Redesigning a minibinder against a fungal phospholipase A2

The most distinctive residue of this site is a histidine, followed directly in sequence by an aspartate. The target is phospholipase A2 from Sordariomycetes, and this histidine-aspartate pair belongs to the catalytic machinery of the enzyme family. The binder is a 68-residue minibinder. Structures and outcomes alike are computed here, not measured, and whether any of these designs really binds is unknown.

Target sequence: MKFATVLATLAPAVLALPASDAAVNRRQTSITAITDQYLFSLTLPDFISRRNAKNPATLDWTSDGCTSSPDNPFGFPFVPACYRHDFGYQNYRIQNRFTESGKLSIDNNFKADLYFQCQTSSVQGVCNALADVYYAAVRAFGGGDASPGKREESQEDLVKVYEEKLEVYNKAVKEAQDKGLLPILE

Starting binder sequence: QKKRFLTRKEYRSIIRKFIRKLIRRHPPNGNTAALVKILRRKLKQADDGKTYFRFSAFFFFFIYKRLQ

In the target's numbering the pair is H85 and D86. Around it the site offers two kinds of surface. One is greasy and helical, with V133, Y134, A137, V138, F141 and Y162. The other is polar or made of loops, with acidic D64 and D71, the glycine run G142 to G144, and E163 on a helix further along. The starting design has no reliable modelled pose, so its own contacts can't be described. Each mutant below is compared with the working design, meaning the best one so far.

1. If the binder is given I38L, it will likely bind the target better, by a plain margin. Residue 38 lies on the binder's helix 2. What I38 does beforehand is unknown, because the starting model gives no trustworthy pose. Afterwards L38 rests against the target's F141, Y162 and E163. Leucine is as greasy as isoleucine but branches differently, so a better fit of shape against F141 and Y162 is a reasonable inference. L38 is carried forward.

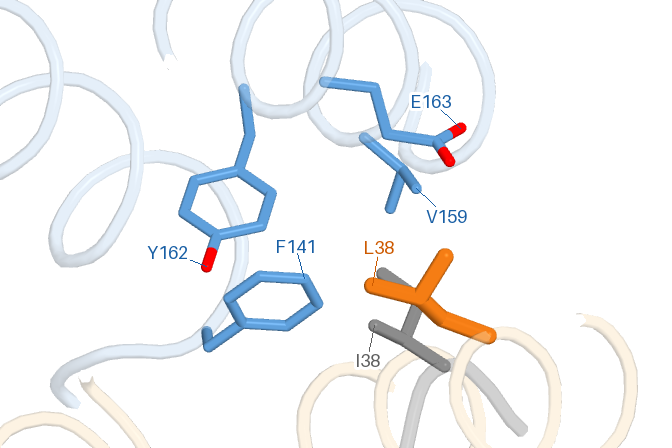
Close-up of I38L, with the old side chain in gray, the new one in orange and target residues F141, V159, Y162 and E163 in blue. Each close-up shows one of several predicted models, with close polar atoms joined by dashes; the description keeps to bonds found in a majority of the models.

2. Were the binder to take on G30A/N31D/F61L, the result would be a large predicted loss of binding. In the working design G30, in a loop, makes only slight contact with the target's Q155. N31, on helix 2, hydrogen-bonds through its side chain to the backbone of F141 and G142 and also touches G144. F61, on helix 3, sits against P70. The model of the triple mutant settles on no dependable pose, so none of these contacts can be counted on. N31D replaces a neutral amide with a negative charge and F61L removes an aromatic ring, but the three mutations come together and the blame can't be divided. The working design is unchanged.

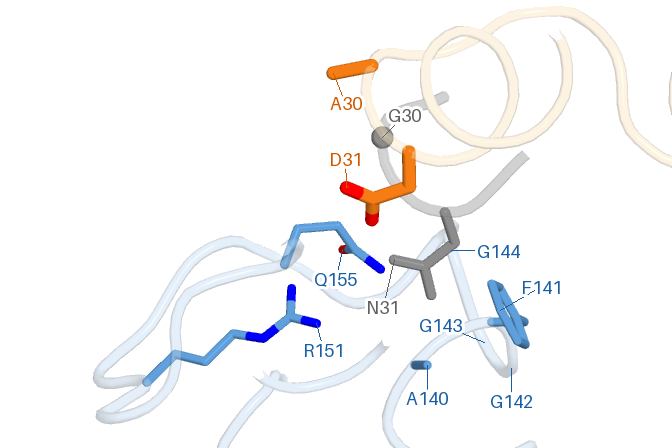
Close-up of G30A and N31D, the variant laid onto the earlier design's pose, with target residues A140, F141, G142, G143, G144, R151 and Q155.

3. With K65Y, the predicted affinity of the binder for the target falls. K65 is on helix 3, where its positive charge forms a salt bridge with the target's D64. Tyrosine is neutral and can't replace that bridge, which probably explains much of the loss. The mutant's pose is too uncertain to show what Y65 does instead. K65 stays.

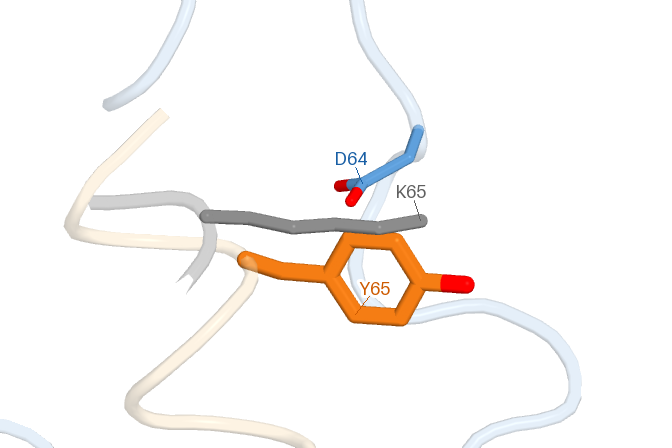
Close-up of K65Y, with target residue D64.

4. The interface with the target after L67N is plausibly less stable, by the model's reckoning. L67, near the end of helix 3, lies against the target's F141, and its backbone hydrogen-bonds to the backbone of G144. Asparagine puts a polar amide where a greasy side chain met an aromatic ring, a likely reason for the drop. No firm pose emerges for the mutant, so the fate of the backbone bond is unclear. L67 is kept.

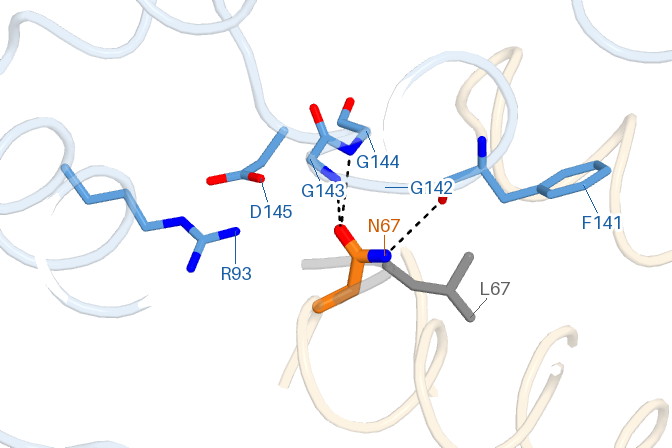
Close-up of L67N, with target residues R93, F141, G142, G143, G144 and D145.

5. Binding with F59H holds, according to the prediction. F59, on helix 3, packs against the target's D71, V133 and Y134. H59 keeps V133, adds L130, and gains a hydrogen bond from its backbone to D71. The backbone of F62 gains one to D71 as well, while K3 loses its contact with L185. Contacts gained and lost may roughly cancel. A tie is no reason to switch, so F59 remains in the working design.

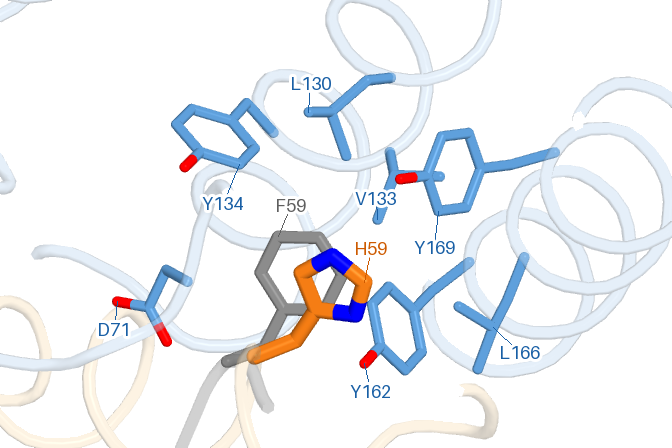
Close-up of F59H, with target residues D71, L130, V133, Y134, Y162, L166 and Y169.

6. Engineered into the running best, the L35I mutation is predicted to loosen binding to the target severely. L35 is on helix 2 and packs against F141 of the target. Isoleucine has the same atoms in a different arrangement, so greasiness is hardly the issue, and sensitivity to side-chain shape is the likelier reading. The mutant's pose can't be trusted, so the contacts don't confirm it. L35 stays.

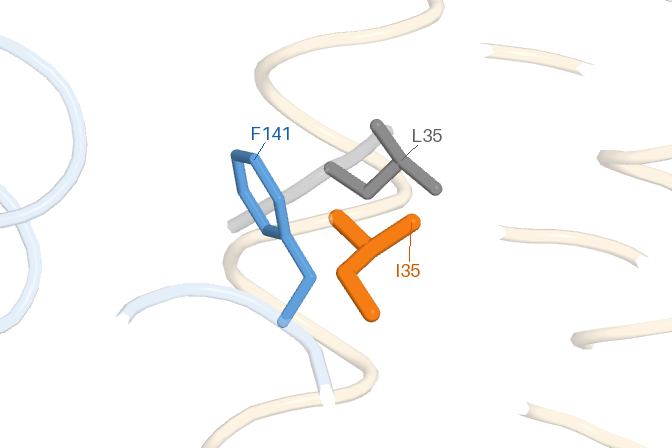
Close-up of L35I, with target residue F141.

7. If the binder is given F58W/R66W/Q68E, it will likely bind the target far worse. F58, on helix 3, packs on the target's D71. R66, on the same helix, forms salt bridges with D64 and D86 and a backbone-to-backbone hydrogen bond with G143. Q68, at the chain's end, touches D145. R66W discards a positive charge facing two acids, and Q68E brings a negative charge near a third, so lost charge pairing is a fair suspicion. The mutations aren't separated, though, and the model offers no usable pose. All three are dropped.

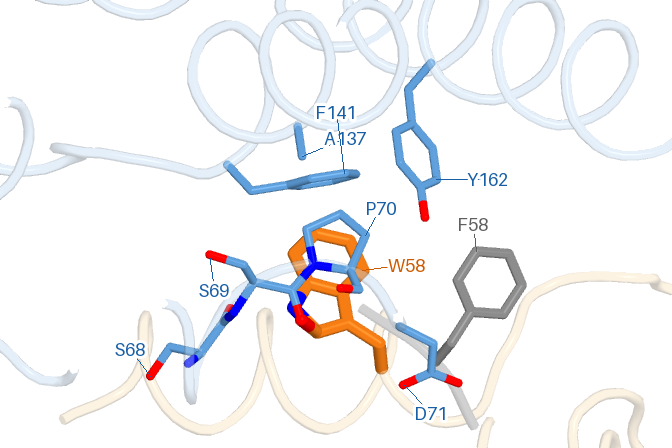
Close-up of F58W, with target residues S68, S69, P70, D71, A137, F141 and Y162.

8. Were the binder to take on N31L, the result would be a large expected loss of binding. This mutant changes N31 alone. The asparagine's side chain hydrogen-bonds to the backbone of the target's F141 and G142, and it packs on F141 and G144. Leucine's side chain can't hydrogen-bond, which plausibly accounts for the fall. The modelled pose isn't reliable enough to show L31 at work. N31 is retained.

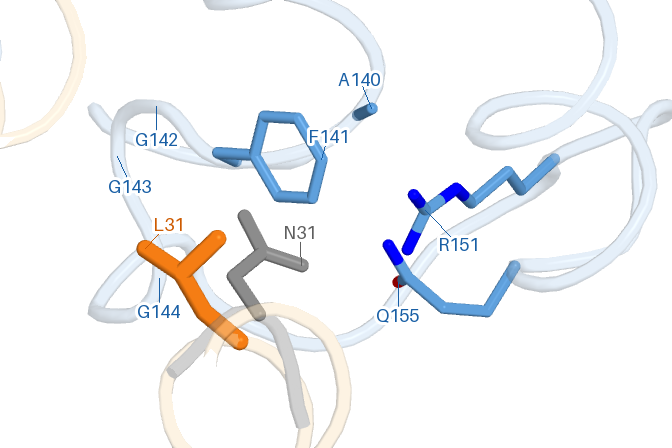
Close-up of N31L, the variant laid onto the earlier design's pose, with target residues A140, F141, G142, G143, G144, R151 and Q155.

9. With N31Y, the computed affinity of the binder for the target falls a long way. The starting point is the same asparagine, bonded to the backbone of F141 and G142. Tyrosine does carry a polar hydroxyl, but at the end of a large aromatic ring, so it is a poor stand-in for a compact amide beside the target's glycines. That is an inference, since again no clear pose is available. N31 remains.

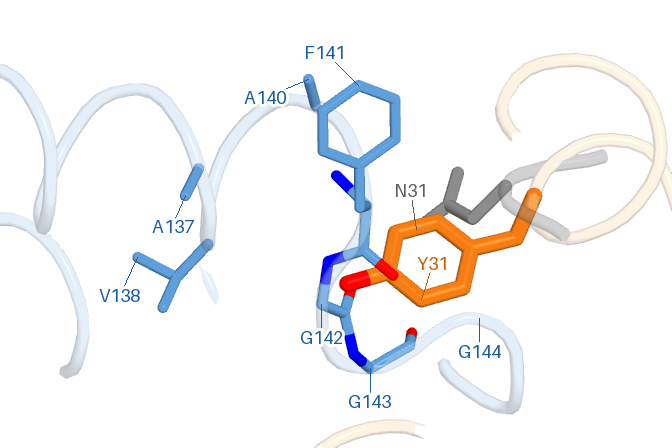
Close-up of N31Y, the variant laid onto the earlier design's pose, with target residues A137, V138, A140, F141, G142, G143 and G144.

10. The interface with the target after R66K is plausibly more stable, as modelled. R66 reaches the acids D64 and D86. K66 gives up D64 but keeps the salt bridge with D86 and the backbone bond with G143, and it adds a hydrogen bond to H85 plus packing on H85 and V138. Elsewhere K3 loses L185. The positive charge is preserved, and the new contacts with H85 and V138 probably supply the gain. K66 joins L38 in the working design.

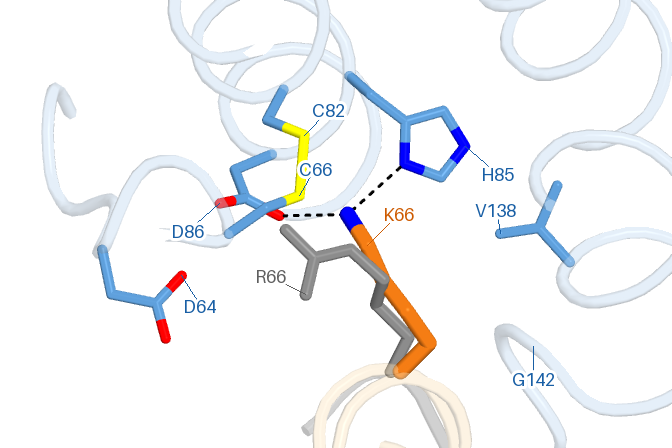
Close-up of R66K, with target residues D64, C66, C82, H85, D86, V138 and G142.

11. Binding with Q45E holds, as far as the model can tell. Position 45, on helix 2, has no lasting contact with the target either before or after. A new negative charge there has no partner to meet, which fits the flat result. F5 picks up contacts with L185 and E186, without a visible benefit. Q45 stays.

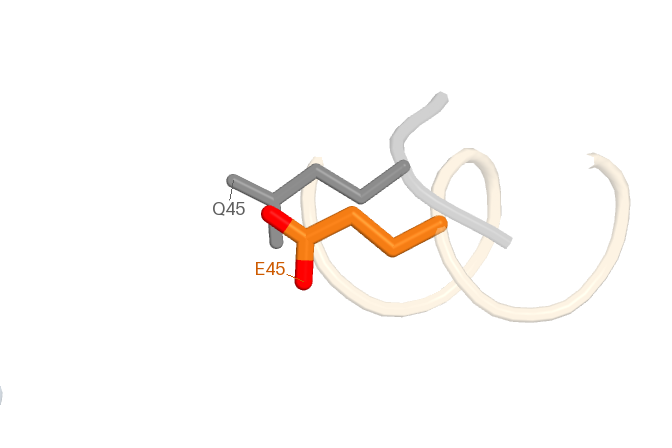
Close-up of Q45E, where no target residue is close enough to be drawn.

12. Engineered into the running best, the A34Y mutation is predicted to loosen binding to the target drastically. A34 is a small residue on helix 2, resting against the target's Q155. Tyrosine is far bulkier, and crowding at this close approach is the likely trouble. The pose of the mutant is too doubtful to test that idea. A34 is kept.

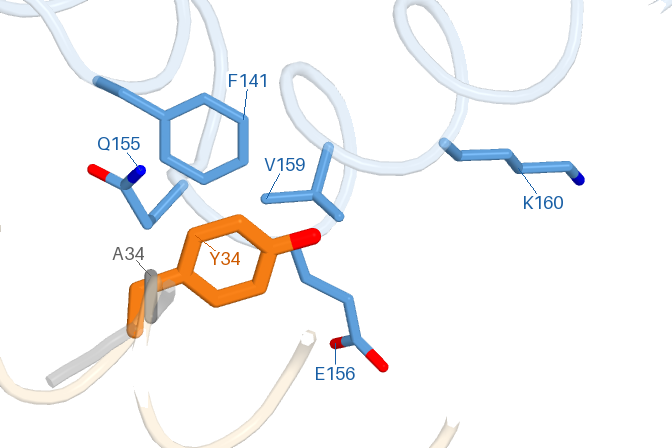
Close-up of A34Y, the variant laid onto the earlier design's pose, with target residues F141, Q155, E156, V159 and K160.

13. If the binder is given N31G, it will likely bind the target worse. Here the side chain is simply removed. The hydrogen bonds to the backbone of F141 and G142 vanish, and G31 merely grazes A140 and F141. Because nothing bulky or charged is introduced, the result suggests that the amide itself contributes. N31 stays once more.

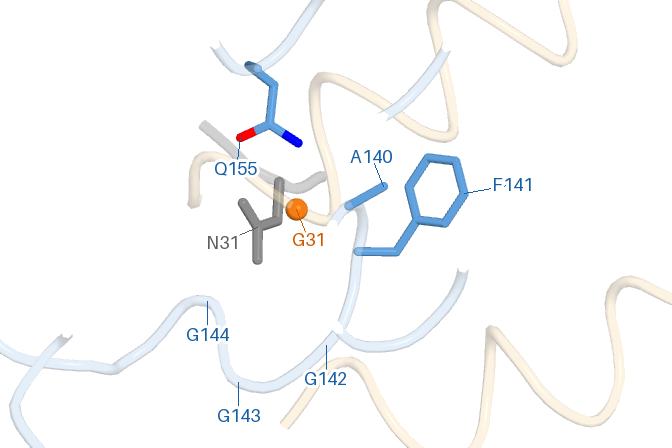
Close-up of N31G, with target residues A140, F141, G142, G143, G144 and Q155.

14. Were the binder to take on F59I, the result would be no real change in predicted binding. In the present working design F59 packs on D71, V133, Y134 and Y162 and makes a backbone hydrogen bond to D71. I59 loses that bond but keeps all four packing partners. Isoleucine is still greasy, which suits V133 and the two tyrosines and may be why little changes. F59 is retained.

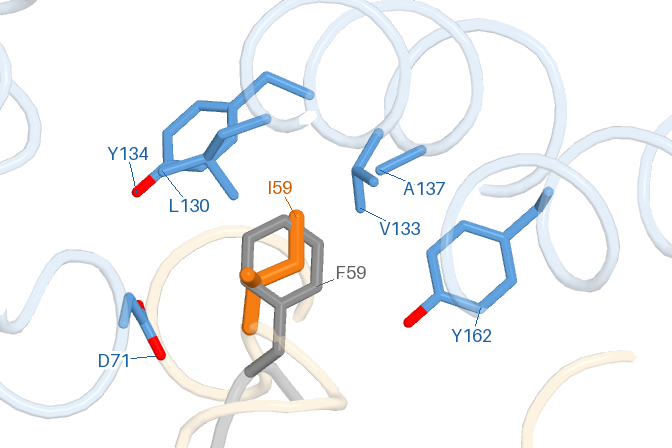
Close-up of F59I, with target residues D71, L130, V133, Y134, A137 and Y162.

15. With N29K/L35F/Q68R, the predicted affinity of the binder for the target rises. K29, in a loop, loses the packing N29 had on G144 and finds no stable partner. F35 still packs on F141, now ring against greasy ring, and neighbouring A34 reaches F141 too. R68 makes a backbone hydrogen bond to the target's R93, where Q68 had only faint contacts with R93 and D145. F59 loses its backbone bond to D71. The extra aromatic surface at F141 is an attractive explanation, but the mutations arrive together and none can be given the credit. All three are carried forward.

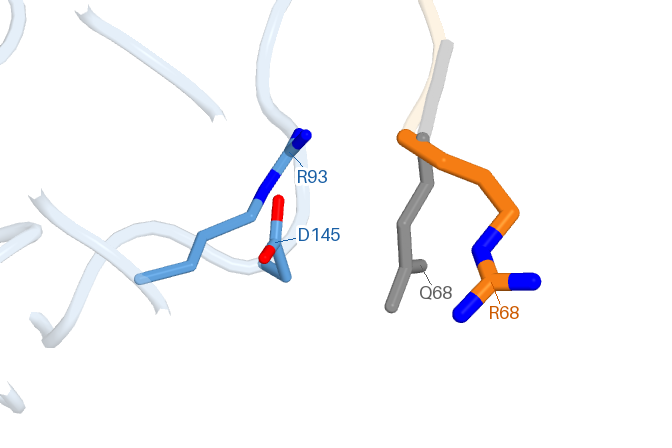
Close-up of Q68R, with target residues R93 and D145.

16. The interface with the target after R68Q is plausibly as stable as before, on the model's evidence. This mutant restores the glutamine at position 68 and leaves K29 and F35 in place. Q68 makes the same backbone hydrogen bond to R93, so that bond doesn't need arginine's side chain. F58 gains packing on D71, while K37 loses a salt bridge with E156 and F55 loses Y169. R68 stays in the working design, though this tie gives no sign that its charge matters.

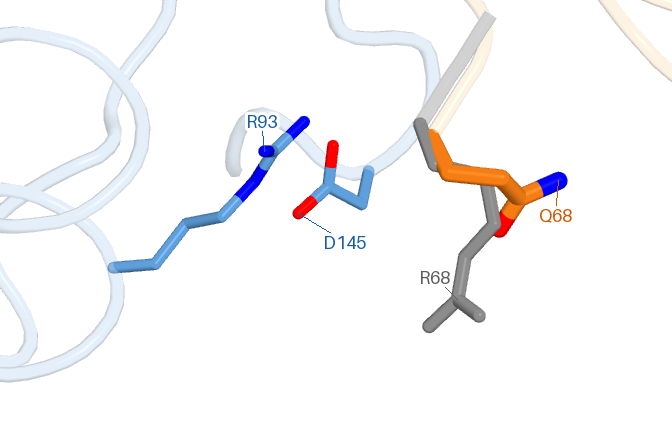
Close-up of R68Q, with target residues R93 and D145.

17. Binding with F59I improves, by prediction. This is the mutation of mutant 14, now made alongside K29, F35 and R68. I59 keeps V133, Y134 and Y162 but drops D71 and A137. The pose shifts: I63 now packs on A137 and F5 on L185, while K37 loses E156, F55 loses Y169 and F58 loses P70. A smaller residue may let the helix settle differently, but the contacts don't really explain why the gain appears only in this background. I59 is carried forward.

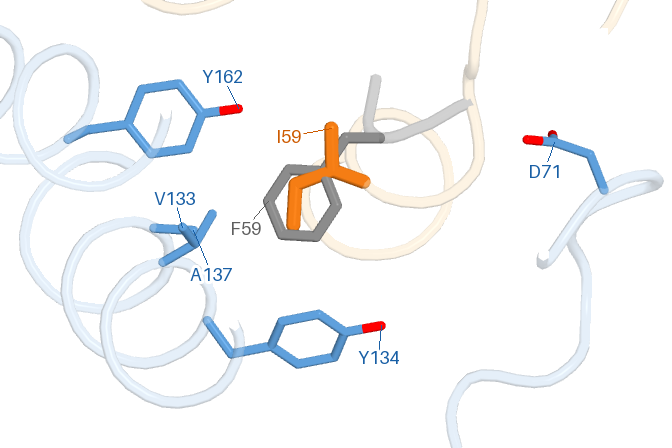
Close-up of F59I, with target residues D71, V133, Y134, A137 and Y162.

18. Engineered into the running best, the I63M mutation is predicted to loosen binding to the target greatly. I63, on helix 3, packs on A137, F141 and Y162. M63 keeps no steady contact, and the pose shifts. N31 loses its hydrogen bond to the backbone of F141 and gains only packing on A140, while I59 lets go of V133 and Y134. Methionine is also greasy but longer and more flexible, so a poorer fit in this pocket is the likely cause. I63 stays.

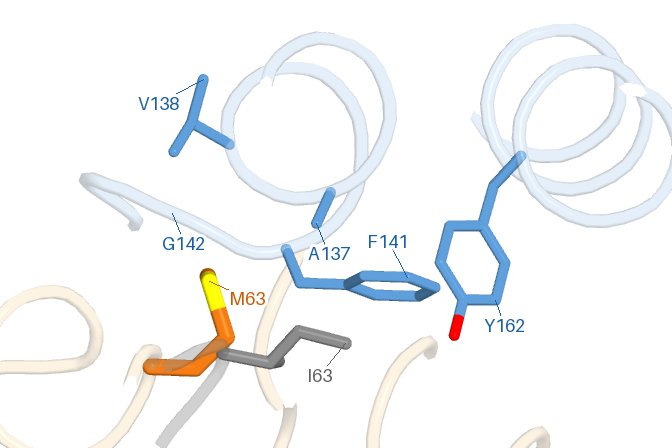
Close-up of I63M, with target residues A137, V138, F141, G142 and Y162.

The overall best is therefore the design from mutant 17, which carries N29K, L35F, I38L, F59I, R66K and Q68R. It is predicted to be far better than the starting design, and its modelled interface is confident.

Final binder sequence: QKKRFLTRKEYRSIIRKFIRKLIRRHPPKGNTAAFVKLLRRKLKQADDGKTYFRFSAFIFFFIYKKLR

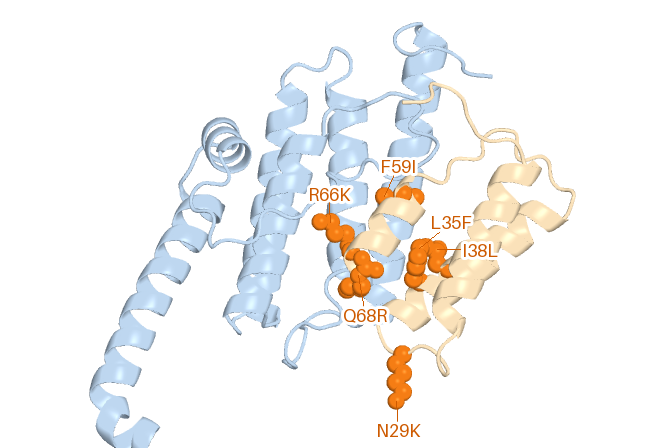
The whole final complex, target in pale blue and binder in pale orange, with the side chains that differ from the start shown as orange spheres.

What this target wants, as far as the predictions go, is a greasy core framed by a few exact polar contacts. F141 is the hub. The binder's F35, L38, I63 and L67 all pack on it, and the predictions favor greasy side chains of the right shape there: L35I, I63M and L67N all lose, while the apparent benefit of F35 was never separated from its companions. Position 59, facing V133, Y134 and Y162, is more forgiving, and isoleucine helps only in the later background. F62, packed among F110, Y134, A137 and V138, looks important but was never tested.

Position 31 favors asparagine, whose side chain bonds to the backbone of F141 and G142. Leucine, tyrosine and glycine each fare worse alone, and aspartate fails in company. Position 34 favors something small. Position 65 favors a positive charge for D64, and position 66 favors lysine, which meets D86 and H85 together. On helix 2, R41 and K42 both pair with E163, though neither was varied.

The predictions advise against bulk at position 34, loss of the amide at 31 and loss of charge at 65. They give little reason to spend effort on position 45, or on choosing between arginine and glutamine at 68.